# Nanobody substitutions against a secreted protein

The target is a secreted protein, possibly a single domain of it.

Target sequence: MKNWLLAVGLLAIGGQALAAAKPCEELKSEIDAKLKAKGVSGYSLEVVDKGAAGSAKVVGTCDGGRKEIVYSRK

Starting nanobody, numbered sequentially along the chain: QVQLVESGGGLVQAGGSLRLSCAASGSTSSIDEMGWYRQAPGKERELVAAILLSNGSPYYADSVKGRFTISRDNAKNTVYLQMNSLKPEDTAVYYCAALEIRGDFSYWGQGTQVTVSS

Computed backbone of the complex, before any changes:
């Protein structure tokens, strides 16, 4: 009997996949609203393909992980 | 919780230099960006310079490019603003800020006065 193999099924990691499924415009709007509430101005948020952020800071993933939201100063 | 303490402000003649310091203490691991804002009387607060902590990338407002340099000492959780070739238009209260981009908080110092006389 190999009961330790049954514990392998606890590797179901649905939370990360579900979070990445959020529509990009919804996530961008949430991030923008939080930044404004904190008094931050002079920034830009852009939706880009995954891996296309360059030197910009990635602050979210969306569209099933296919896209990212990047933060930069303008 | 993060506390920011600015220092280095003062009175200086046009063409002179000042170095501002901002020491961060507390739970600083969630901070994504630190920077300096300034506010002159009757004007809105404006971004002067910022630095991303992940890679050290600096940003400067056009009005200060080539004259001001932002830097960070990671070992001391301190951000500096070297201000050279100062002009009377640089006169303002300078505030240090620390930002959690995705978090609930931004943190602000008490402000330090910079006065540039002609």
């Amino acid at each position: 009997m190999k009961n330790w193999l049954l514990a392998v099924g606890l590797l179901a990691i649905g939370g990360q996949a579900l979070a990445a499924a959020k529509p990009c415009e919804e996530l961008k709007s949430e991030i923008d609203a939080k930044l404004k509430a904190k008094g931050v101005s002079g920034y830009s948020l852009e939706v880009v393909d995954k891996g296309a952020a360059g030197s910009a800071k990635v602050v979210g993933t969306c569209d099933g992980g296919r896209k990212e939201i990047v933060y930069s100063r303008k | 919780q993060v506390q920011l303490v600015e220092s280095g402000g003062g009175l200086v003649q046009a063409g002179g230099s000042l170095r501002l310091s901002c020491a961060a203490s507390g739970s600083t691991s969630s901070i994504d960006e630190m920077g300096w804002y300034r506010q002159a009387p009757g004007k809105e607060r404006e971004l002067v310079a910022a630095i991303l902590l992940s890679n050290g990338s600096p940003y400067y407002a056009d009005s200060v490019k080539g004259r001001f340099t932002i830097s960070r000492d990671n070992a001391k959780n301190t951000v500096y603003l070297q201000m050279n070739s100062l002009k009377p238009e640089d006169t303002a209260v300078y505030y240090c800020a620390a930002l959690e981009i995705r978090g609930d908080f931004s943190y602000w110092g008490q402000g330090t006065q910079v006065t540039v006389s002609s």

All structures and binding outcomes here are predictions, with no measurements behind them.

## Gly103Tyr

Problem: Assess whether Gly103Tyr, in CDR3, damages predicted binding.

Solution: It doesn't; predicted binding is stable. Glycine's backbone hydrogen bond to target Lys38 disappears and tyrosine finds no lasting partner, but binder Arg45 gains a bond to that lysine's backbone, perhaps compensating. The parent sequence, meaning the best so far, changes only when a candidate improves on it.

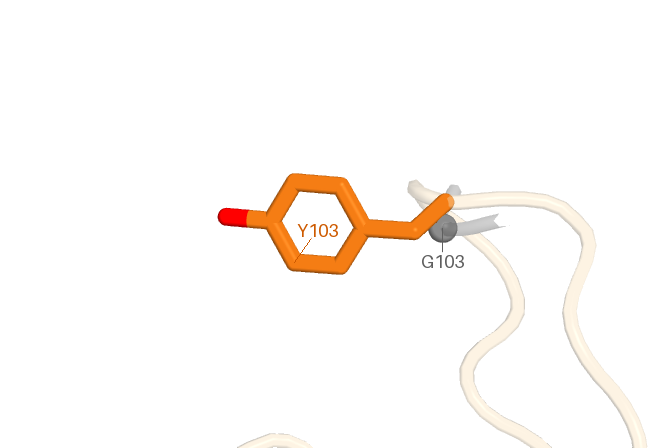
Gly103Tyr with the old binder overlaid on the new pose and no target residue in range; close-ups show old side chains gray, new ones orange and target residues blue. Dashes in these pictures mark polar contacts in a single prediction; some don't hold up in repeat predictions, and the text doesn't count them.

## Asp32Trp, Ser54Gln and Leu99Asp

Problem: Characterise the combined effect of Asp32Trp (CDR1), Ser54Gln (CDR2) and Leu99Asp (CDR3).

Solution: Unfavourable: predicted binding suffers, and no reliable pose emerges. In the parent, Asp32 forms a salt bridge with target Lys57, which Ser54 only grazes, and Leu99 rests against target Leu35, Lys38 and Val40. Removing the bridge or putting charge on that greasy patch could each be costly.

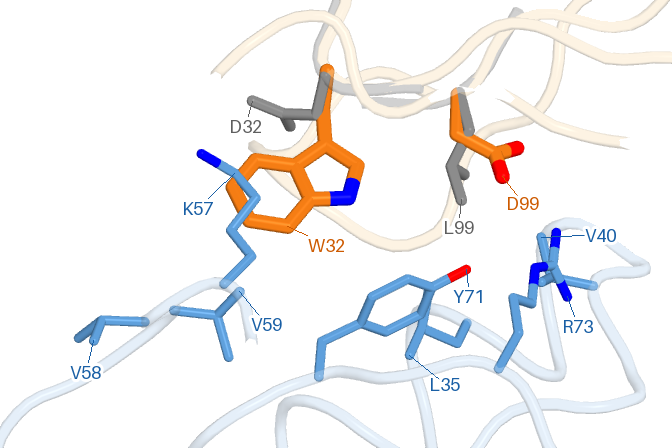
Asp32Trp and Leu99Asp overlaid on the parent pose, near target Leu35, Val40, Lys57 and Tyr71.

## Ala50Trp and Gly103Glu

Problem: Suppose Ala50Trp (CDR2) and Gly103Glu were present. Would this be a poorer binder?

Solution: Yes, a poorer one is predicted, with its placement uncertain. Ala50 lies just beside target Arg73, where tryptophan may not fit. Glutamate might also disturb the backbone bond from position 103 to target Lys38.

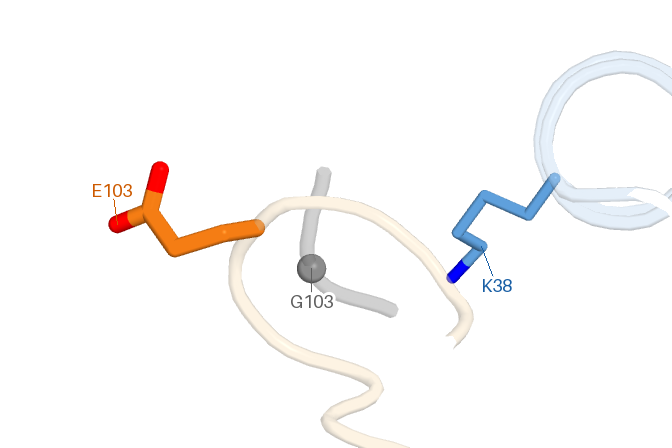
Gly103Glu overlaid on the parent pose, beside target Lys38.

## Asn55His

Problem: Evaluate Asn55His, in CDR2: better binder, worse binder, or equivalent?

Solution: Equivalent, as modelled. Both side chains merely brush target Ser55, so little seems at stake.

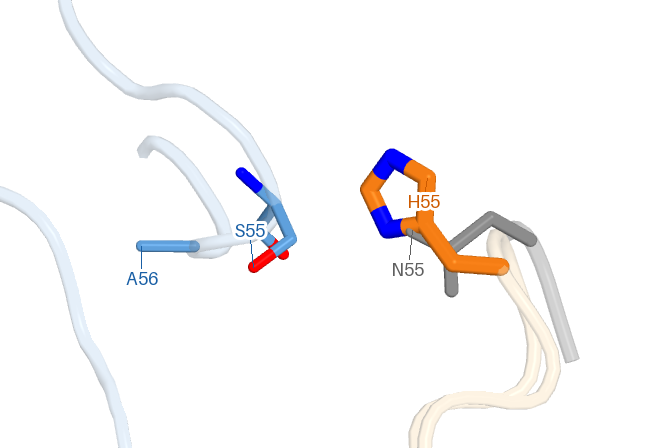
Asn55His beside target Ser55 and Ala56.

## Gly103Ser and Phe105Tyr

Problem: Up, down, or flat: how do Gly103Ser and Phe105Tyr, both in CDR3, affect binding?

Solution: Predicted binding goes up, and this candidate becomes the parent sequence. Serine keeps the backbone bond to target Lys38, and tyrosine, like phenylalanine, hardly reaches that lysine. The contacts do not explain the gain.

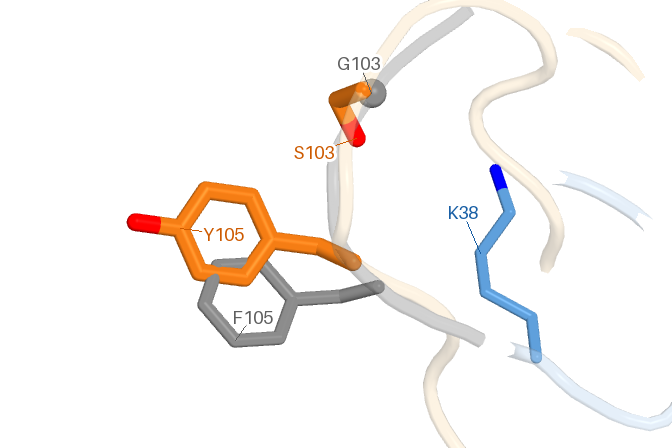
Gly103Ser and Phe105Tyr beside target Lys38.

## Tyr59Gln, Ile101Leu and Asp104Leu

Problem: Assess whether Tyr59Gln (CDR2) with Ile101Leu and Asp104Leu (CDR3) damages binding.

Solution: It doesn't; predicted binding improves, and all three substitutions carry forward. Gln59 keeps tyrosine's packing on target Arg73 and bond to the target Lys74 backbone, adding hydrogen bonds to Arg73 and the target Gly42 backbone. Leu101 still covers target Val59 and Tyr71, trading contacts with target Leu35 and Lys38 for Lys57. Position 104 exchanges a salt bridge with target Lys34 for packing on target Ile31, Leu35 and Val59. Burying that hydrophobic surface plausibly helps, though this candidate cannot apportion credit.

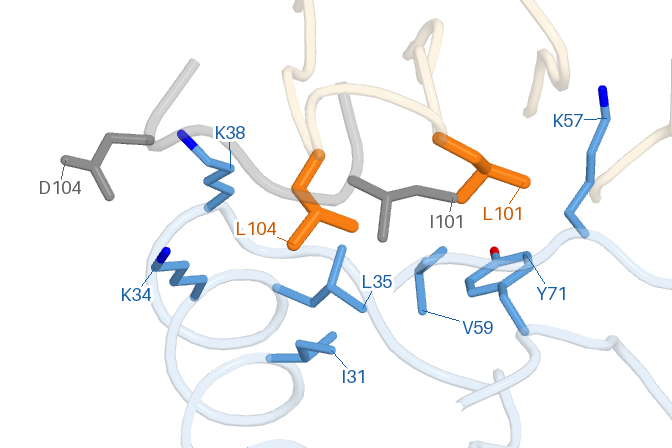
Ile101Leu and Asp104Leu among target Ile31, Lys34, Leu35, Lys57, Val59 and Tyr71.

## Ser106Ala

Problem: Characterise the effect of Ser106Ala, in CDR3.

Solution: Very favourable: predicted binding improves greatly, giving a new parent sequence. Serine presses against target Lys38, whereas alanine only skims it and target Val40, and binder Tyr105 now packs on the lysine. Shedding the hydroxyl may let the loop settle, but the contacts hardly account for so large a gain.

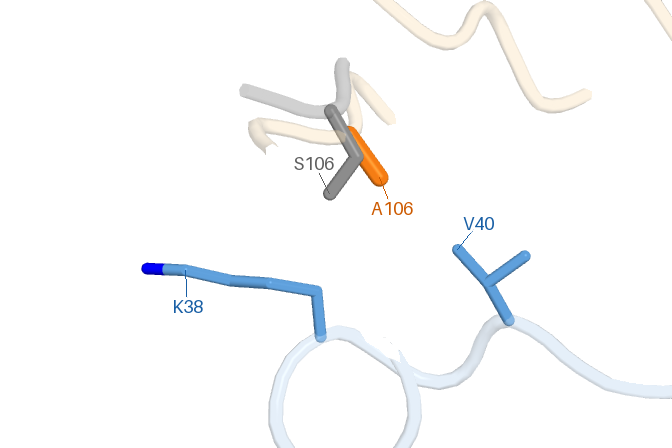
Ser106Ala near target Lys38 and Val40.

## Pro58Tyr, Leu99Tyr and Leu101Gln

Problem: Suppose Pro58Tyr (CDR2), Leu99Tyr and Leu101Gln were present. Would this be a poorer binder?

Solution: Yes, a far poorer one is predicted, without a dependable pose. Pro58 has no lasting target contact, but the parent's Leu99 covers target Val40 and Tyr71, and Leu101 covers target Lys57, Val59 and Tyr71. Extra bulk at 99 and polarity at 101 could both spoil this hydrophobic fit.

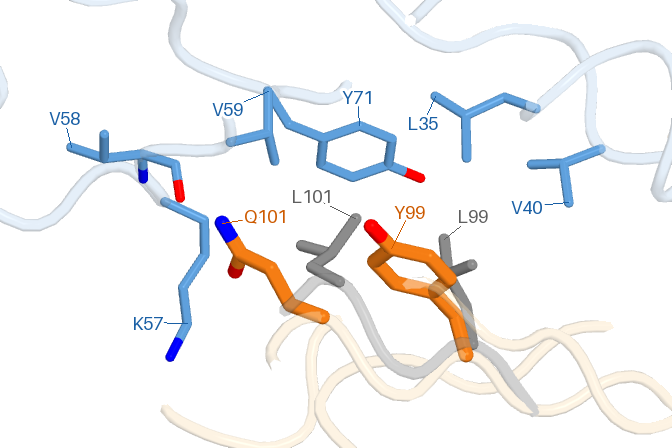
Leu99Tyr and Leu101Gln overlaid on the parent pose, near target Val40, Lys57, Val59 and Tyr71.

## Leu101Ile

Problem: Evaluate Leu101Ile: better binder, worse binder, or equivalent?

Solution: A worse binder, as modelled. Isoleucine keeps target Lys57 and Tyr71 but loses target Val59, and binder Tyr105 leaves target Lys38. The two side chains are isomers, so branching apparently matters in this version of the loop.

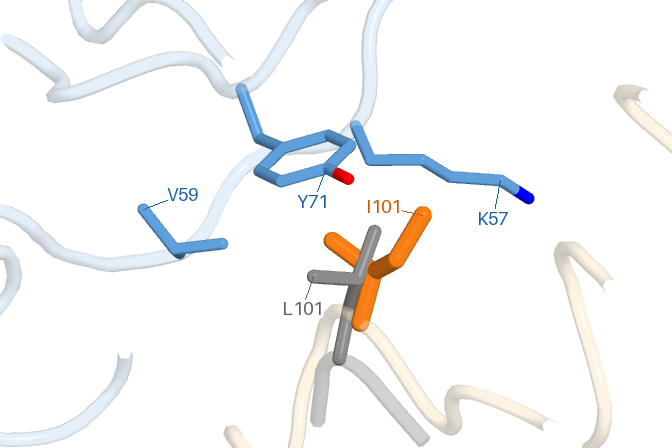
Leu101Ile beside target Lys57, Val59 and Tyr71.

## Gln59Ser and Leu101Tyr

Problem: Up, down, or flat: how do Gln59Ser and Leu101Tyr affect binding?

Solution: Predicted binding goes sharply down, and no convincing pose forms. Serine may be too short for glutamine's bonds to target Gly42 and Arg73, while tyrosine may overfill leucine's place against target Val59 and Tyr71.

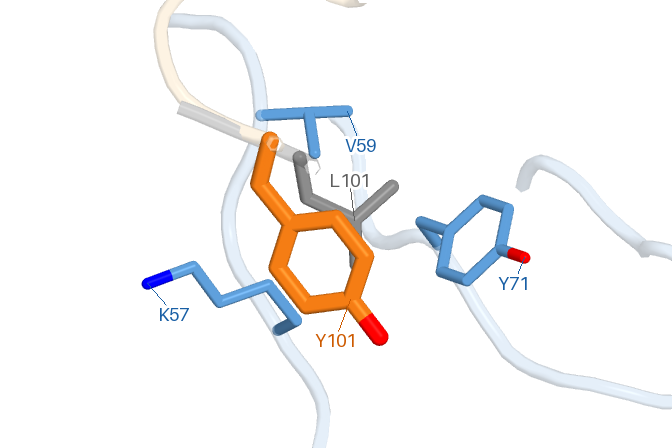
Leu101Tyr with target Lys57, Val59 and Tyr71.

## Leu99Ala

Problem: Assess whether Leu99Ala damages binding.

Solution: It does; predicted binding suffers severely, and the pose becomes uncertain. Alanine's methyl group probably cannot span target Val40 and Tyr71 as leucine does. Made alone, this substitution shows how much the modelled interface depends on Leu99.

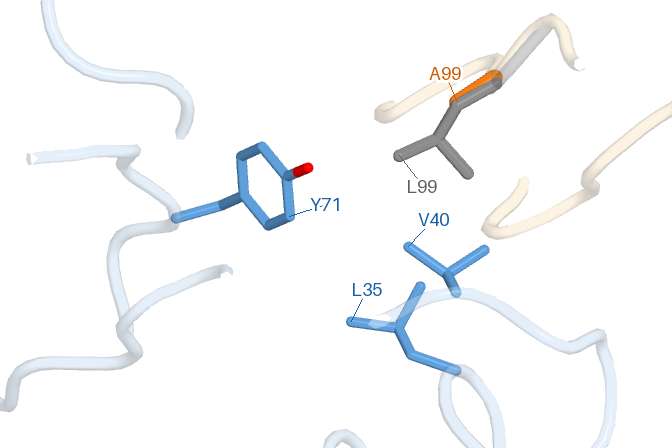
Leu99Ala overlaid on the parent pose, near target Leu35, Val40 and Tyr71.

## Glu33Tyr and Tyr105Glu

Problem: Characterise the combined effect of Glu33Tyr (CDR1) and Tyr105Glu.

Solution: Neutral: predicted binding is essentially unaltered, so the parent stays. Position 33 still packs on target Tyr71 and Arg73 but loses its hydrogen bond to the former and salt bridge to the latter. Position 105 swaps packing on target Lys38 for a salt bridge, and binder Ser57 gains bonds to target Arg73. Gains and losses may cancel.

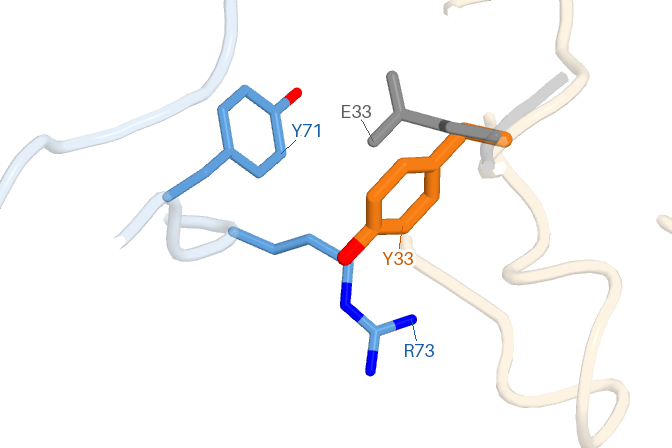
Glu33Tyr beside target Tyr71 and Arg73.

## Ala50Ser and Leu104Arg

Problem: Suppose Ala50Ser and Leu104Arg were present. Would this be a poorer binder?

Solution: Yes, a much poorer one is predicted. Ser50 hydrogen-bonds to target Arg73 where alanine packs, while binder Gln59 loses its bonds to target Arg73 and Gly42. Arg104 bonds to the target Val59 backbone but gives up leucine's packing on target Leu35 and Val59, and brings positive charge near target Lys34. Repulsion and lost burial are plausible contributors.

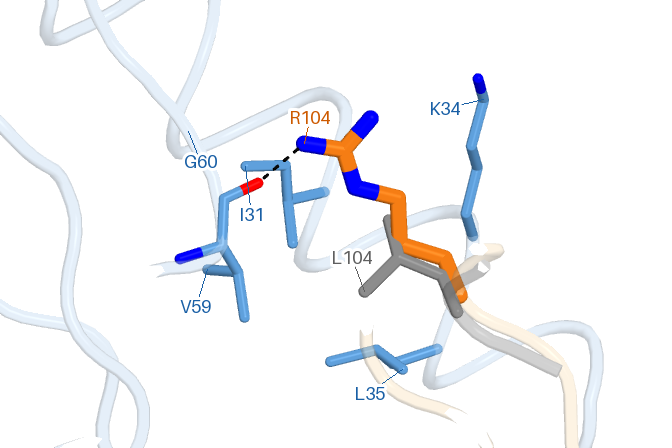
Leu104Arg among target Ile31, Lys34, Leu35 and Val59.

## Thr28Ile

Problem: Evaluate Thr28Ile, in CDR1: better binder, worse binder, or equivalent?

Solution: Equivalent in the prediction, presumably because neither side chain engages the target.

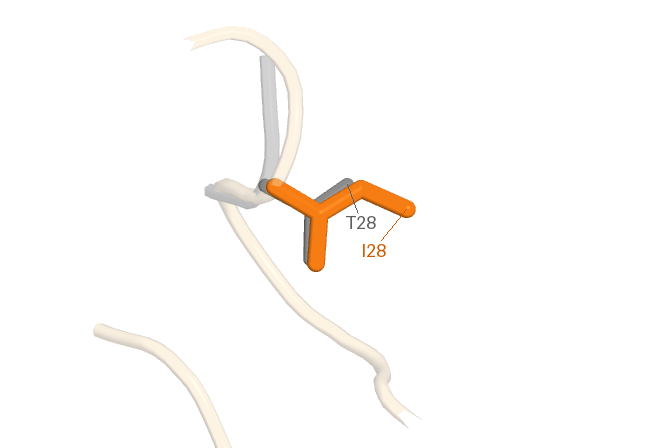
Thr28Ile, with no target residue close enough to draw.

## Ala50Pro, Leu101Pro and Leu104Gly

Problem: Up, down, or flat: how do Ala50Pro, Leu101Pro and Leu104Gly affect binding?

Solution: Predicted binding goes steeply down, with no trustworthy pose. The candidate removes both leucines that cover target Val59 and its hydrophobic neighbours. Proline could also distort the backbone, either in CDR3 or where Ala50 meets target Arg73.

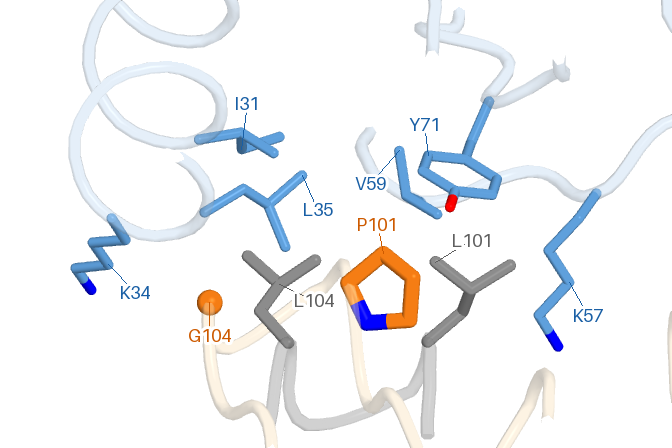
Leu101Pro and Leu104Gly near target Ile31, Leu35, Val59 and Tyr71.

## Gln59Trp and Ala106Glu

Problem: Assess whether Gln59Trp with Ala106Glu damages binding.

Solution: It does; predicted binding suffers. Tryptophan lies against target Gly42 and Arg73 without glutamine's hydrogen bonds, and framework Tyr37 loses its contacts with target Val40 and Ser41. Glu106, like alanine, only skims target Lys38 and Val40, so its charge earns no salt bridge. Either substitution could be responsible.

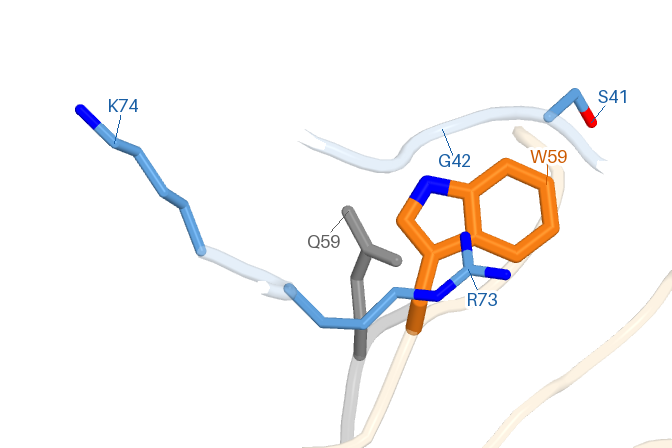
Gln59Trp near target Ser41, Gly42, Arg73 and Lys74.

## Asn55Asp

Problem: Characterise the effect of Asn55Asp.

Solution: Neutral: predicted binding is about the same. Neither residue holds a target contact, so the added charge seems to have no partner.

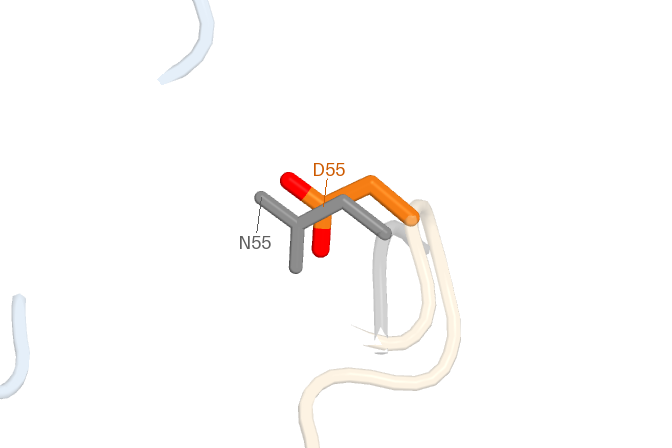
Asn55Asp, with no target residue close enough to draw.

## What the target wants

The best design carries Tyr59Gln, Ile101Leu, Gly103Ser, Asp104Leu, Phe105Tyr and Ser106Ala. It is predicted to bind far better than the start, with moderate confidence in its interface.

Final sequence: QVQLVESGGGLVQAGGSLRLSCAASGSTSSIDEMGWYRQAPGKERELVAAILLSNGSPQYADSVKGRFTISRDNAKNTVYLQMNSLKPEDTAVYYCAALELRSLYAYWGQGTQVTVSS

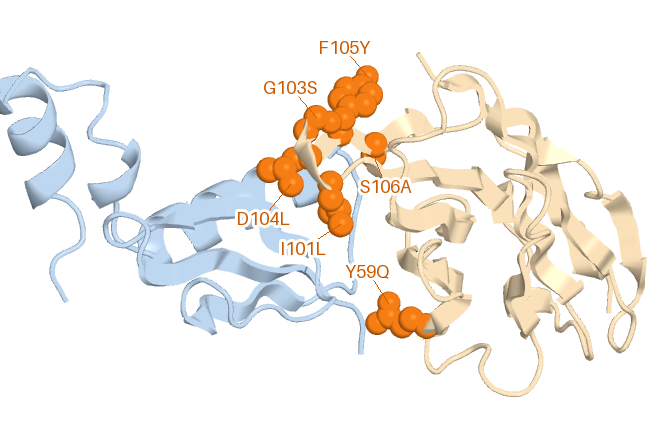
The final complex, with the target pale blue, the binder pale orange and side chains that differ from the start as orange spheres.

The predictions favour three CDR3 leucines on the hydrophobic surface spanning the target's helix, strands and adjoining loop. Leu99 covers target Val40 and Tyr71, Leu101 covers target Lys57, Val59 and Tyr71, and Leu104 covers target Ile31, Lys34, Leu35 and Val59. Beside them, small, nonpolar alanine is strongly preferred to serine at binder position 106.

Polar contacts surround this core. Binder Glu33, Tyr37 and Gln59 bond to target Arg73, with Ala50 packed alongside, and binder Asp32 pairs with target Lys57. Binder positions 28 and 55 tolerate the substitutions tried, as do 33 and 105 when changed together.

The predictions argue against shrinking Leu99 or replacing Leu101 with isoleucine. Less certainly, since these substitutions come in combinations, they disfavour charged, polar, aromatic or backbone-altering replacements for the three leucines, replacing Ala50, and giving up the hydrogen bonds of Gln59.